# Mutating an antibody Fv against an RlpA-like protein

The target was an RlpA-like protein double-psi beta-barrel domain-containing protein from Agaricomycetes.

Target sequence: MYALNAFFLFFVSMLVSGYAAPIRGGTGEATYYATGLGACGGVSHNTDFIVAVSLPIFNGFPGAGKNSNKNPICGKKLTAHYQGKDVTVTVVDSCPGCAKNDIDLSPSAFEKLAPLGKGRLSGVKWTLG

Starting heavy chain (HC) and light chain (LC), each numbered sequentially: VH: EVKLQESGGGLVQPGGSMKLSCVASGFTFSDFRMSWVRQSPEKGLEWVAEIRTKANNYATHYAESVKGKFIISRDDSKSRLYLQMNSLRAEDTGIYYCVLSPFGRGILEYWGQGTSVTVSS VL: DIQLTQSPAFMAASPGEKVTITCSVSSSIYSSSFHWYQQKSETSPKPWIYGTSYLASGVPVRFSGSGSGTSYSLTISSMEAEDAATYYCQQGNSGPWTFGGGTKLEIK

Predicted starting complex, target first:
């Protein structure tokens, strides 16, 4: 039944090795923060298009080790979707205070999804890659 | 303008219970997680609890010092945050603040004026 | 839990003096998750410096913050009477959020 709805175009591919390769993504809250030195070792500015991901995502990424600057997630692209808008950003940081699927964006990236005055968005869907 | 107003504090005997309330305005209350922070002269500032939104199943988190005796809750239709405090001890004495954190990285942005709780025999 | 230790607990400064308040963190945290609050008598704390070095709206430019890892500081380049307050450091790096014990700063 629901397999025939609009979701058929995007069906859940997570657990089934059928098509759906494991999709590294999630749904959570999005916030923004004043950027600077990140977990990937670089310095980011508020006008860059970057993201910090949760510790479960950052530390659980295949190949993650003790040196956060060498984490393979560093430099990966993340695309966030909110109410028909999207933004593609680079993973440069981690957010230890975030729940697993929450993301913390640079101010410029957040503004592609909503005015800064919103501060925090619920129901943001994102994918890595 | 964000406004947070706490109430419900007062004097209570050890072992007693008390329920704090915070009424919120100037933002869409249901869109934001909410927190309680307390302050005492002896222990300073302590984060107490948070409750997330409906989108996160109203998930709650507590400081270890209050786990099992405090219950944070919210009523989105009334824009109210609550803190039920049970089994109160002298160490729970302090000013309790309702806090809104609309930004990331754990910054505690907007604070109410606080409501005073005194646990004394 | 991450412990924050502020030093000194109390200090007084004359107008025009440079003031430095330090905060030591029990394990390394990201500077973007380290914050300072100012509290004056009979009021609630308010954000003063976000993410180690970003001044909150309305904070005078004589204030600055720096640090990384386990060592952070708040500096006032030239003390003014209105700067007398208690300053708290706070980490938002790992739950539960925790605060320093405060530094009470008085004007001489």
């Amino acid at each position: 039944m629901y397999a025939l709805n609009a979701f058929f175009l995007f069906f859940v591919s997570m657990l089934v090795s059928g098509y759906a390769a494991p999709i590294r993504g999630g749904t959570g809250e999005a916030t923004y923060y004043a950027t600077g030195l990140g977990a990937c070792g670089g310095v980011s500015h508020n006008t860059d298009f970057i993201v910090a991901v949760s510790l479960p995502i950052f530390n659980g990424f295949p190949g993650a080790g003790k040196n956060s600057n060498k984490n393979p997630i560093c430099g990966k692209k993340l695309t966030a979707h909110y109410q028909g808008k999207d933004v593609t950003v680079t993973v440069v940081d981690s957010c230890p205070g975030c729940a697993k699927n929450d993301i913390d964006l640079s101010p410029s990236a957040f503004e592609k999804l909503a005015p800064l005055g919103k501060g925090r968005l619920s129901g943001v869907k994102w994918t890595l890659g | 303008e964000v406004k947070l107003q706490e109430s419900g504090g007062g004097l209570v005997q050890p072992g007693g219970s008390m329920k704090l309330s915070c009424v919120a305005s100037g933002f869409t209350f249901s869109d934001f997680r909410m927190s309680w922070v307390r302050q005492s002269p002896e222990k300073g500032l302590e984060w107490v609890a948070e409750i997330r939104t409906k989108a996160n199943n109203y998930a709650t988190h507590y400081a270890e010092s209050v786990k099992g005796k405090f219950i944070i809750s919210r009523d989105d239709s009334k824009s109210r945050l609550y803190l039920q405090m049970n089994s109160l001890r002298a160490e729970d004495t302090g000013i309790y603040y309702c806090v809104l954190s609309p930004f990331g990285r754990g910054i505690l942005e907007y604070w109410g004026q606080g409501t005073s709780v005194t646990v004394s025999s | 839990d991450i412990q924050l230790t502020q030093s000194p607990a109390f200090m007084a400064a004359s107008p025009g003096e440079k003031v430095t308040i330090t905060c030591s963190v029990s394990s390394s945290i990201y500077s973007s998750s380290f914050h300072w609050y100012q509290q004056k008598s009979e009021t609630s704390p308010k954000p003063w410096i976000y993410g180690t070095s970003y001044l909150a709206s309305g904070v005078p430019v004589r204030f600055s913050g720096s640090g990384s890892g386990t060592s952070y500081s708040l500096t006032i380049s030239s003390m003014e009477a209105e700067d007398a307050a208690t300053y708290y450091c706070q980490q938002g790096n790992s739950g539960p959020w925790t605060f320093g014990g405060g530094t009470k700063l008085e004007i001489k």

All structures and outcomes here were computed rather than measured, so real binding may differ.

## Round 1

HC Asp31Leu/Phe32Ala/Arg52Trp reduced predicted binding, and the start remained the working design. HC Asp31 had formed a salt bridge with target Lys118, HC Arg52 had paired with target Glu29 and Asp102, and HC Phe32 had rested against target Arg120. The variant could not be placed reliably, perhaps because hydrophobic residues had replaced complementary charges.

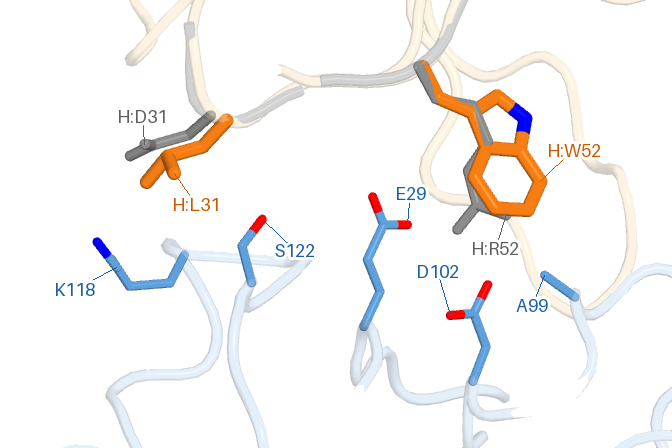
HC Asp31Leu/Arg52Trp overlaid on the earlier pose, with old side chains gray, new ones orange, and target residues including Glu29, Asp102 and Lys118 blue. Dashes in these pictures mark polar contacts in a single prediction; the text follows the consensus of the predictions, so the two can differ.

## Round 2

HC Phe32Tyr, in CDR-H1, gave a large predicted gain and was kept. The ring still lay against target Arg120, and the residue now also hydrogen-bonded to the backbone of target Lys118. Tyrosine differs only by a hydroxyl, so that bond probably explained the gain.

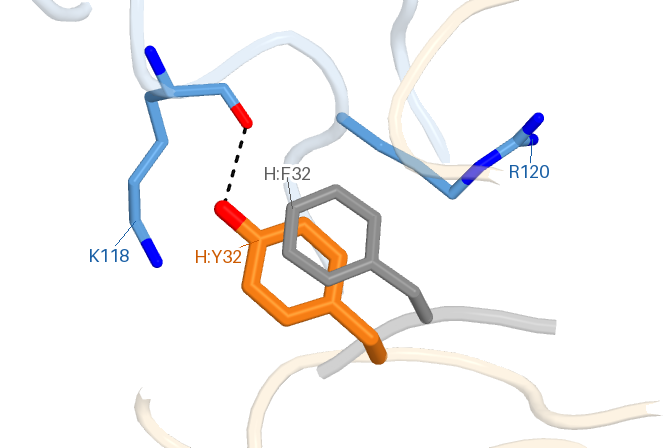
HC Phe32Tyr beside target Lys118 and Arg120.

## Round 3

HC Pro102Lys/Phe103Tyr with LC Ser31Thr improved predicted binding, and all three were carried forward. In CDR-H3, Lys102 kept proline's backbone hydrogen bond with target Arg120 and added one to the backbone of target Gly117. HC Tyr103 retained contacts with target Gly119 and Arg120 and also met target Tyr32. LC position 31 made no steady contact before or after, suggesting that the HC pair mattered more.

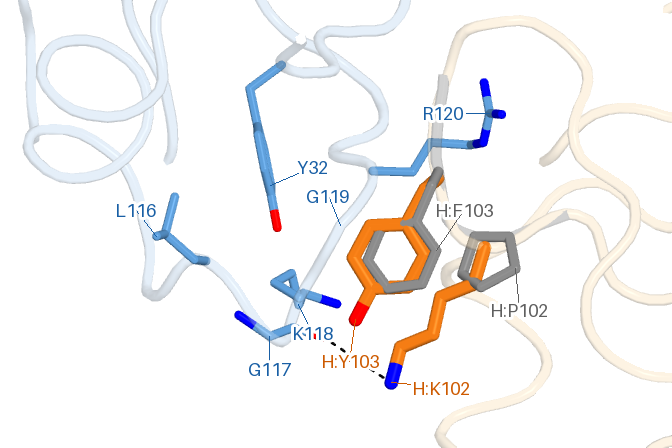
HC Pro102Lys/Phe103Tyr with target Tyr32, Gly117, Gly119 and Arg120.

## Round 4

HC Arg52Val/Tyr103Met with LC Tyr30Val was predicted to bind far worse and was discarded. HC Val52 lost arginine's contacts with target Glu29 and Asp102, and HC Arg33 also let go of that aspartate. HC Met103 traded target Gly119 for Tyr33, while LC Val30 still touched target Pro96 but lost the hydrogen bond to Ser94. New contacts elsewhere apparently could not offset these losses.

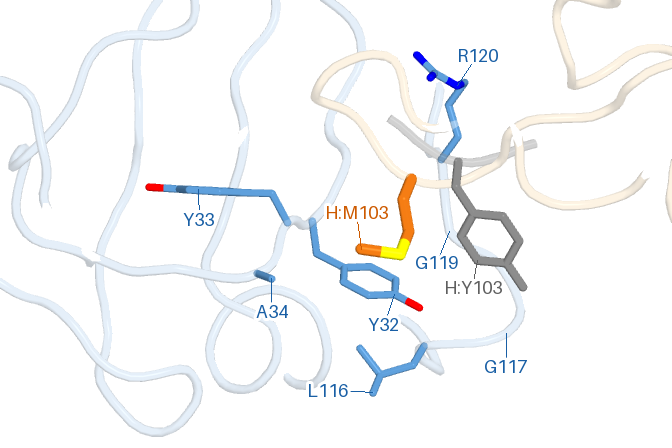
HC Tyr103Met among target Tyr32, Tyr33, Gly119 and Arg120.

## Round 5

HC Tyr32His/Arg33Lys/Arg105Lys caused a large predicted loss and was dropped. HC Arg33 had formed salt bridges with target Glu29 and Asp102, and HC Arg105 with target Asp104. No dependable complex emerged. Lysine keeps the charge but may lack the necessary reach, and histidine may have missed tyrosine's bond to target Lys118.

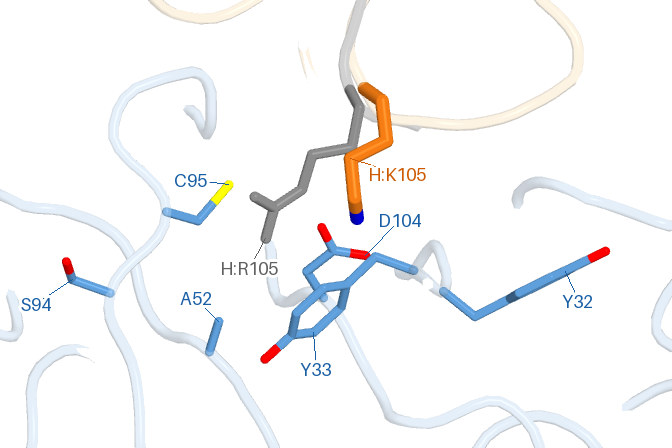
HC Arg105Lys overlaid on the earlier pose, near target Tyr33 and Asp104.

## Round 6

HC Ala55Thr/Lys102Glu/Arg105Tyr was far inferior by the score, so the working design stood. The original residues had contacted target Ser122, Gly117 and Asp104, respectively. The new arrangement was uncertain, but tyrosine could not replace arginine's salt bridge, and glutamate could not donate lysine's side-chain hydrogen bond.

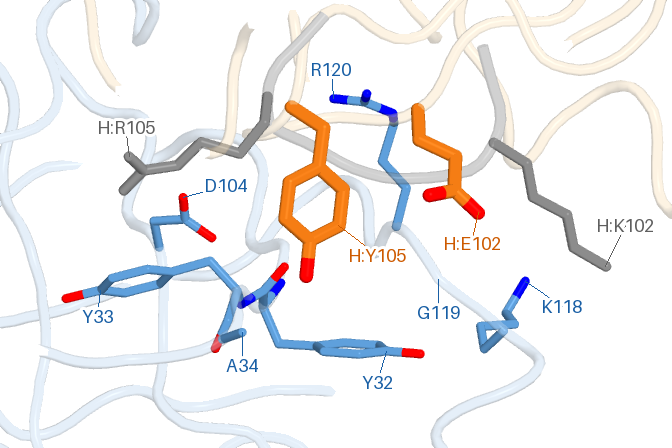
HC Lys102Glu/Arg105Tyr superimposed on the earlier pose, with target Tyr33, Asp104 and Lys118.

## Round 7

HC Arg33Ser/Lys102Leu with LC Tyr30Arg sharply reduced predicted binding and was rejected. These mutations removed the side chains that had engaged target Glu29 and Asp102, Gly117, and Ser94 and Pro96. With the variant's placement unresolved, no single loss could be blamed.

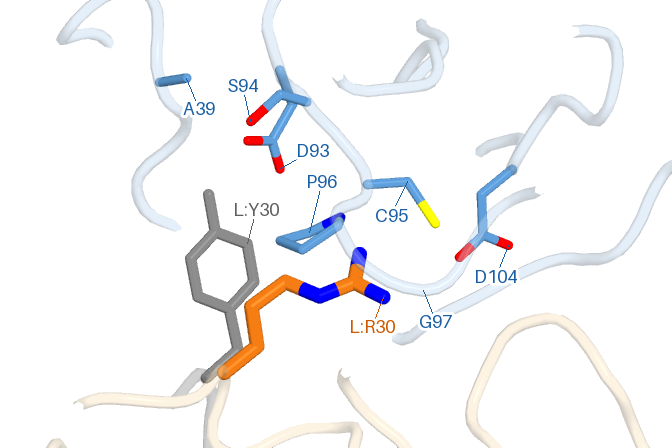
LC Tyr30Arg overlaid on the earlier pose, near target Ser94 and Pro96.

## Round 8

HC Arg33Lys/Arg52Gln/Lys102Pro brought a large predicted loss and was not kept. Both arginines had engaged target Glu29 and Asp102, while the lysine had bonded to target Gly117. The model settled on no clear complex. Since proline had been accommodated at HC 102 earlier, disturbing the arginine pair seemed the likelier main cause.

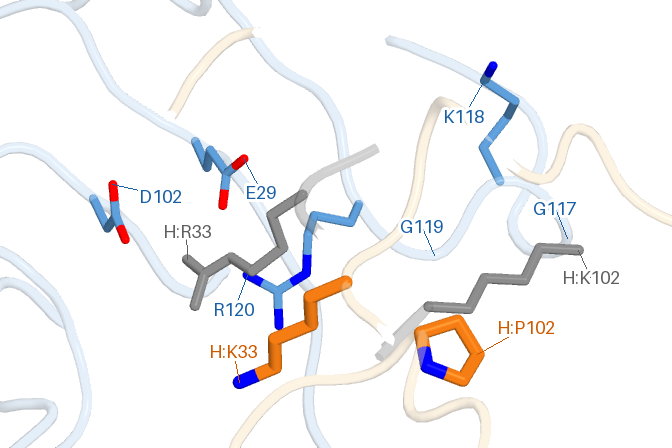
HC Arg33Lys/Lys102Pro with target Glu29, Asp102, Gly117 and Arg120.

## Round 9

HC Arg52Leu/Ala55Ile with LC Asn93Thr was predicted to bind much worse and was set aside. The antibody shifted: HC Leu52 merely grazed target Ala99, forfeiting the salt bridge to Asp102, and HC Ile55 met target Glu29 instead of Ser122. LC Thr93 lost the backbone hydrogen bond with target Gly97. HC Asp31 and Thr53 also released target Ser122, suggesting that the disruption spread beyond the mutated sites.

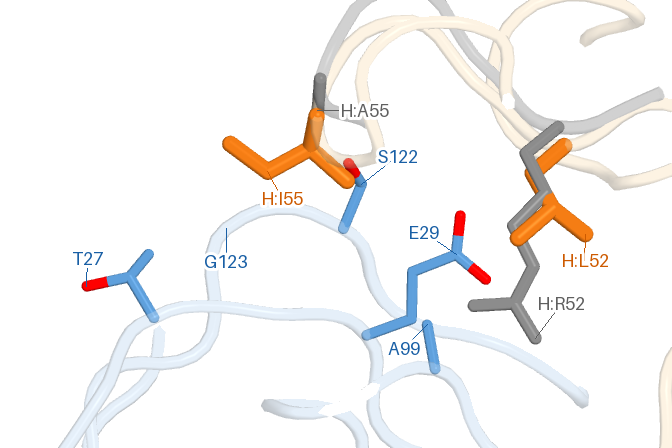
HC Arg52Leu/Ala55Ile near target Glu29, Ala99 and Ser122, with the old binder laid onto the new pose.

## Round 10

HC Tyr32Phe/Ile107Gly with LC Trp97Thr was inferior by the score and was dropped. HC Phe32 stayed against target Arg120 but lost the bond to Lys118, consistent with round 2. The small LC Thr97 no longer reached target Gly97, and HC Asp31 lost its bonds to target Lys118 and Ser122. HC position 107 had no steady contact in either form.

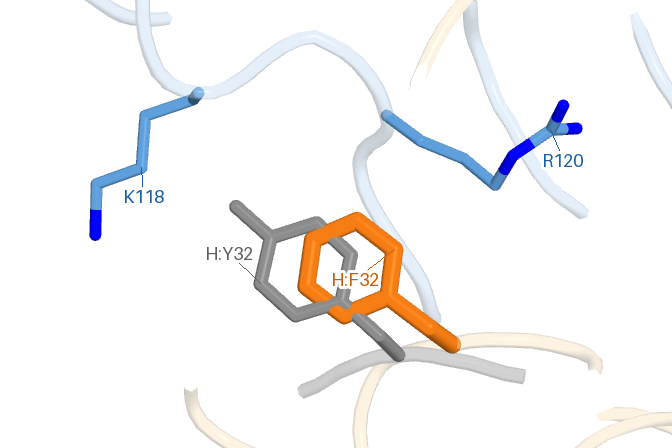
HC Tyr32Phe beside target Lys118 and Arg120.

## Round 11

HC Arg52Leu with LC Tyr30Ala/Tyr54Arg greatly reduced predicted binding and was discarded. HC Arg52 had paired with target Asp102, and LC Tyr30 had engaged target Ser94 and Pro96, whereas LC Tyr54 had only brushed target Ala34. The first two mutations thus had more to lose, although no trustworthy structure confirmed this.

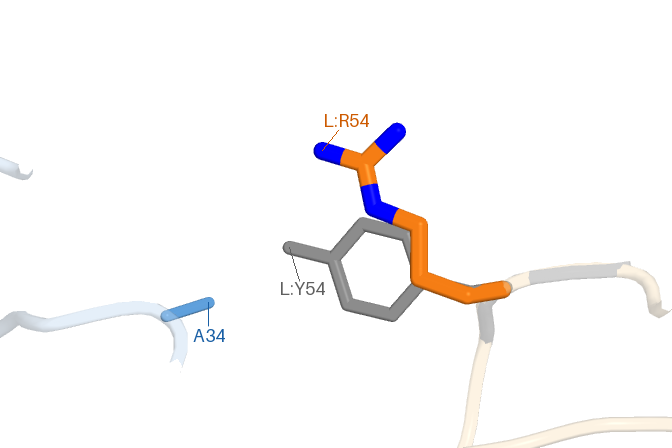
LC Tyr54Arg overlaid on the earlier pose, beside target Ala34.

## Round 12

HC Tyr32Phe/Lys102Pro/Tyr103Phe produced a large predicted loss and was rejected. It restored the starting HC, removing the side-chain hydrogen bonds to the backbone of target Gly117 and Lys118. The resulting geometry was uncertain, but the outcome supported the value of those bonds.

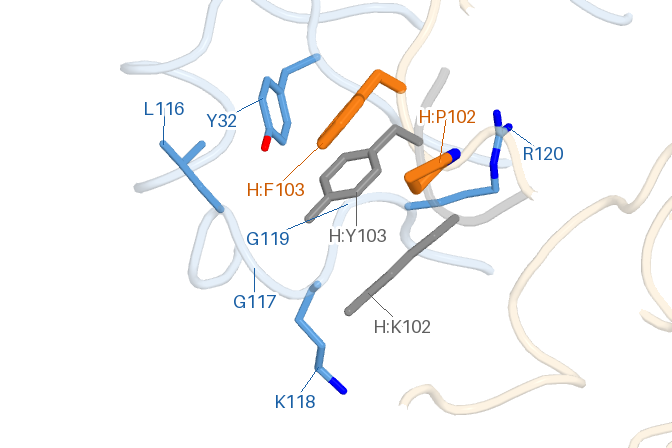
HC Lys102Pro/Tyr103Phe with target Tyr32, Gly117, Gly119 and Arg120.

## Round 13

HC Thr53Ser/Gly104Ser with LC Tyr54Asn was superior by the score and became the working design. Where glycine had only skimmed the surface, HC Ser104 nestled against target Thr31 and hydrogen-bonded to the backbone of target Tyr32, both in a strand. HC Ser53 kept its bond to target Ser122, and nearby HC Asn56 gained bonds to the backbones of target Gly28 and Gly123. LC Asn54 gave up a marginal contact with target Ala34. The new hydrogen bonds plausibly helped, though no mutation was tested alone.

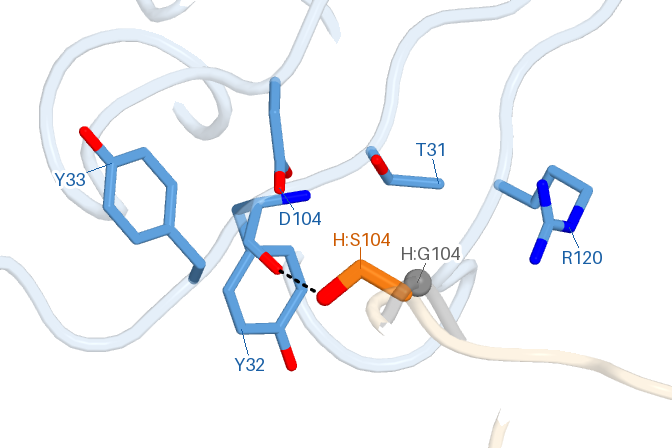
HC Gly104Ser with target Thr31, Tyr32 and Arg120.

## Round 14

HC Arg33Phe/Ser53Asn/Ser104Gly was predicted to bind far worse and was not adopted. Phenylalanine could not reproduce arginine's salt bridges with target Glu29 and Asp102, glycine removed the side chain against target Thr31, and asparagine may have disturbed the bond to target Ser122. The complex was too uncertain to separate these effects.

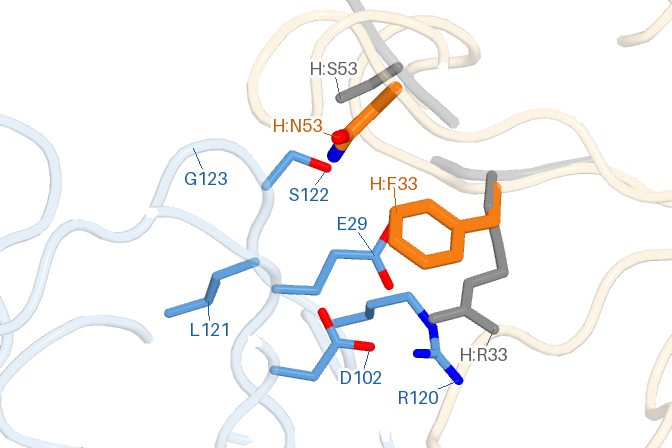
HC Arg33Phe/Ser53Asn superimposed on the earlier pose, near target Glu29, Asp102 and Ser122.

## Round 15

HC Ser53Arg alone caused a large predicted loss, and the working design stood. Serine had hydrogen-bonded to target Ser122, whereas the variant found no reliable placement. This CDR-H2 site had accepted threonine and serine, so arginine was probably too bulky, or its charge unsuitable.

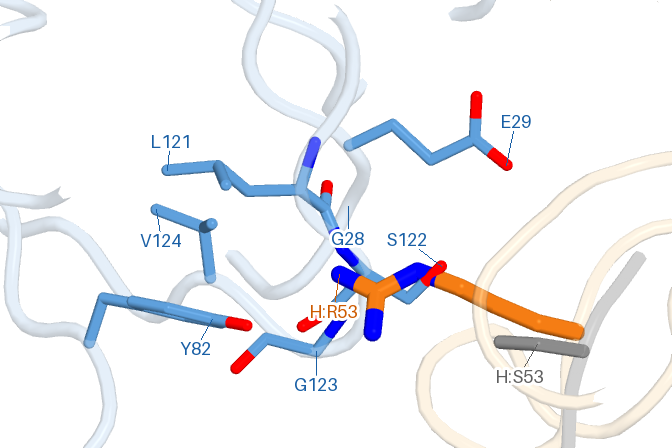
HC Ser53Arg overlaid on the earlier pose, near target Glu29, Ser122 and Gly123.

## The resulting design

The best design combined HC Phe32Tyr/Thr53Ser/Pro102Lys/Phe103Tyr/Gly104Ser with LC Ser31Thr/Tyr54Asn. It was predicted to bind far better than the start, with a confidently modelled interface.

Final sequence: VH: EVKLQESGGGLVQPGGSMKLSCVASGFTFSDYRMSWVRQSPEKGLEWVAEIRSKANNYATHYAESVKGKFIISRDDSKSRLYLQMNSLRAEDTGIYYCVLSKYSRGILEYWGQGTSVTVSS VL: DIQLTQSPAFMAASPGEKVTITCSVSSSIYTSSFHWYQQKSETSPKPWIYGTSNLASGVPVRFSGSGSGTSYSLTISSMEAEDAATYYCQQGNSGPWTFGGGTKLEIK

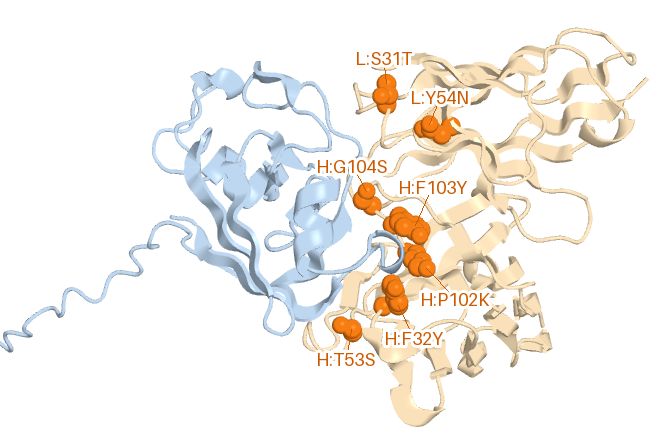
The final complex, with the target pale blue, the binder pale orange and side chains that differ from the start as orange spheres.

## What this target wants from a binder

The predictions favored complementary charges: arginines at HC 33 and 52 facing target Glu29 and Asp102, HC Arg105 facing target Asp104, and HC Asp31 facing target Lys118.

They also favored hydrogen bonds to the target's backbone. HC Tyr32 was the clearest case, while HC Lys102 and Ser104 arrived in successful combinations. Aromatic rings supplied packing, with HC Tyr103 against target Tyr32 and Gly119, and LC Tyr30 and Trp97 against target Pro96 and Gly97, respectively. HC 53 suited a small hydroxyl side chain beside target Ser122.

The predictions argued against arginine at HC 53, losing the HC Tyr32 hydroxyl, and replacing the interface arginines. Every variant lacking one of those arginines fared worse, even with lysine in its place, although each also carried other mutations.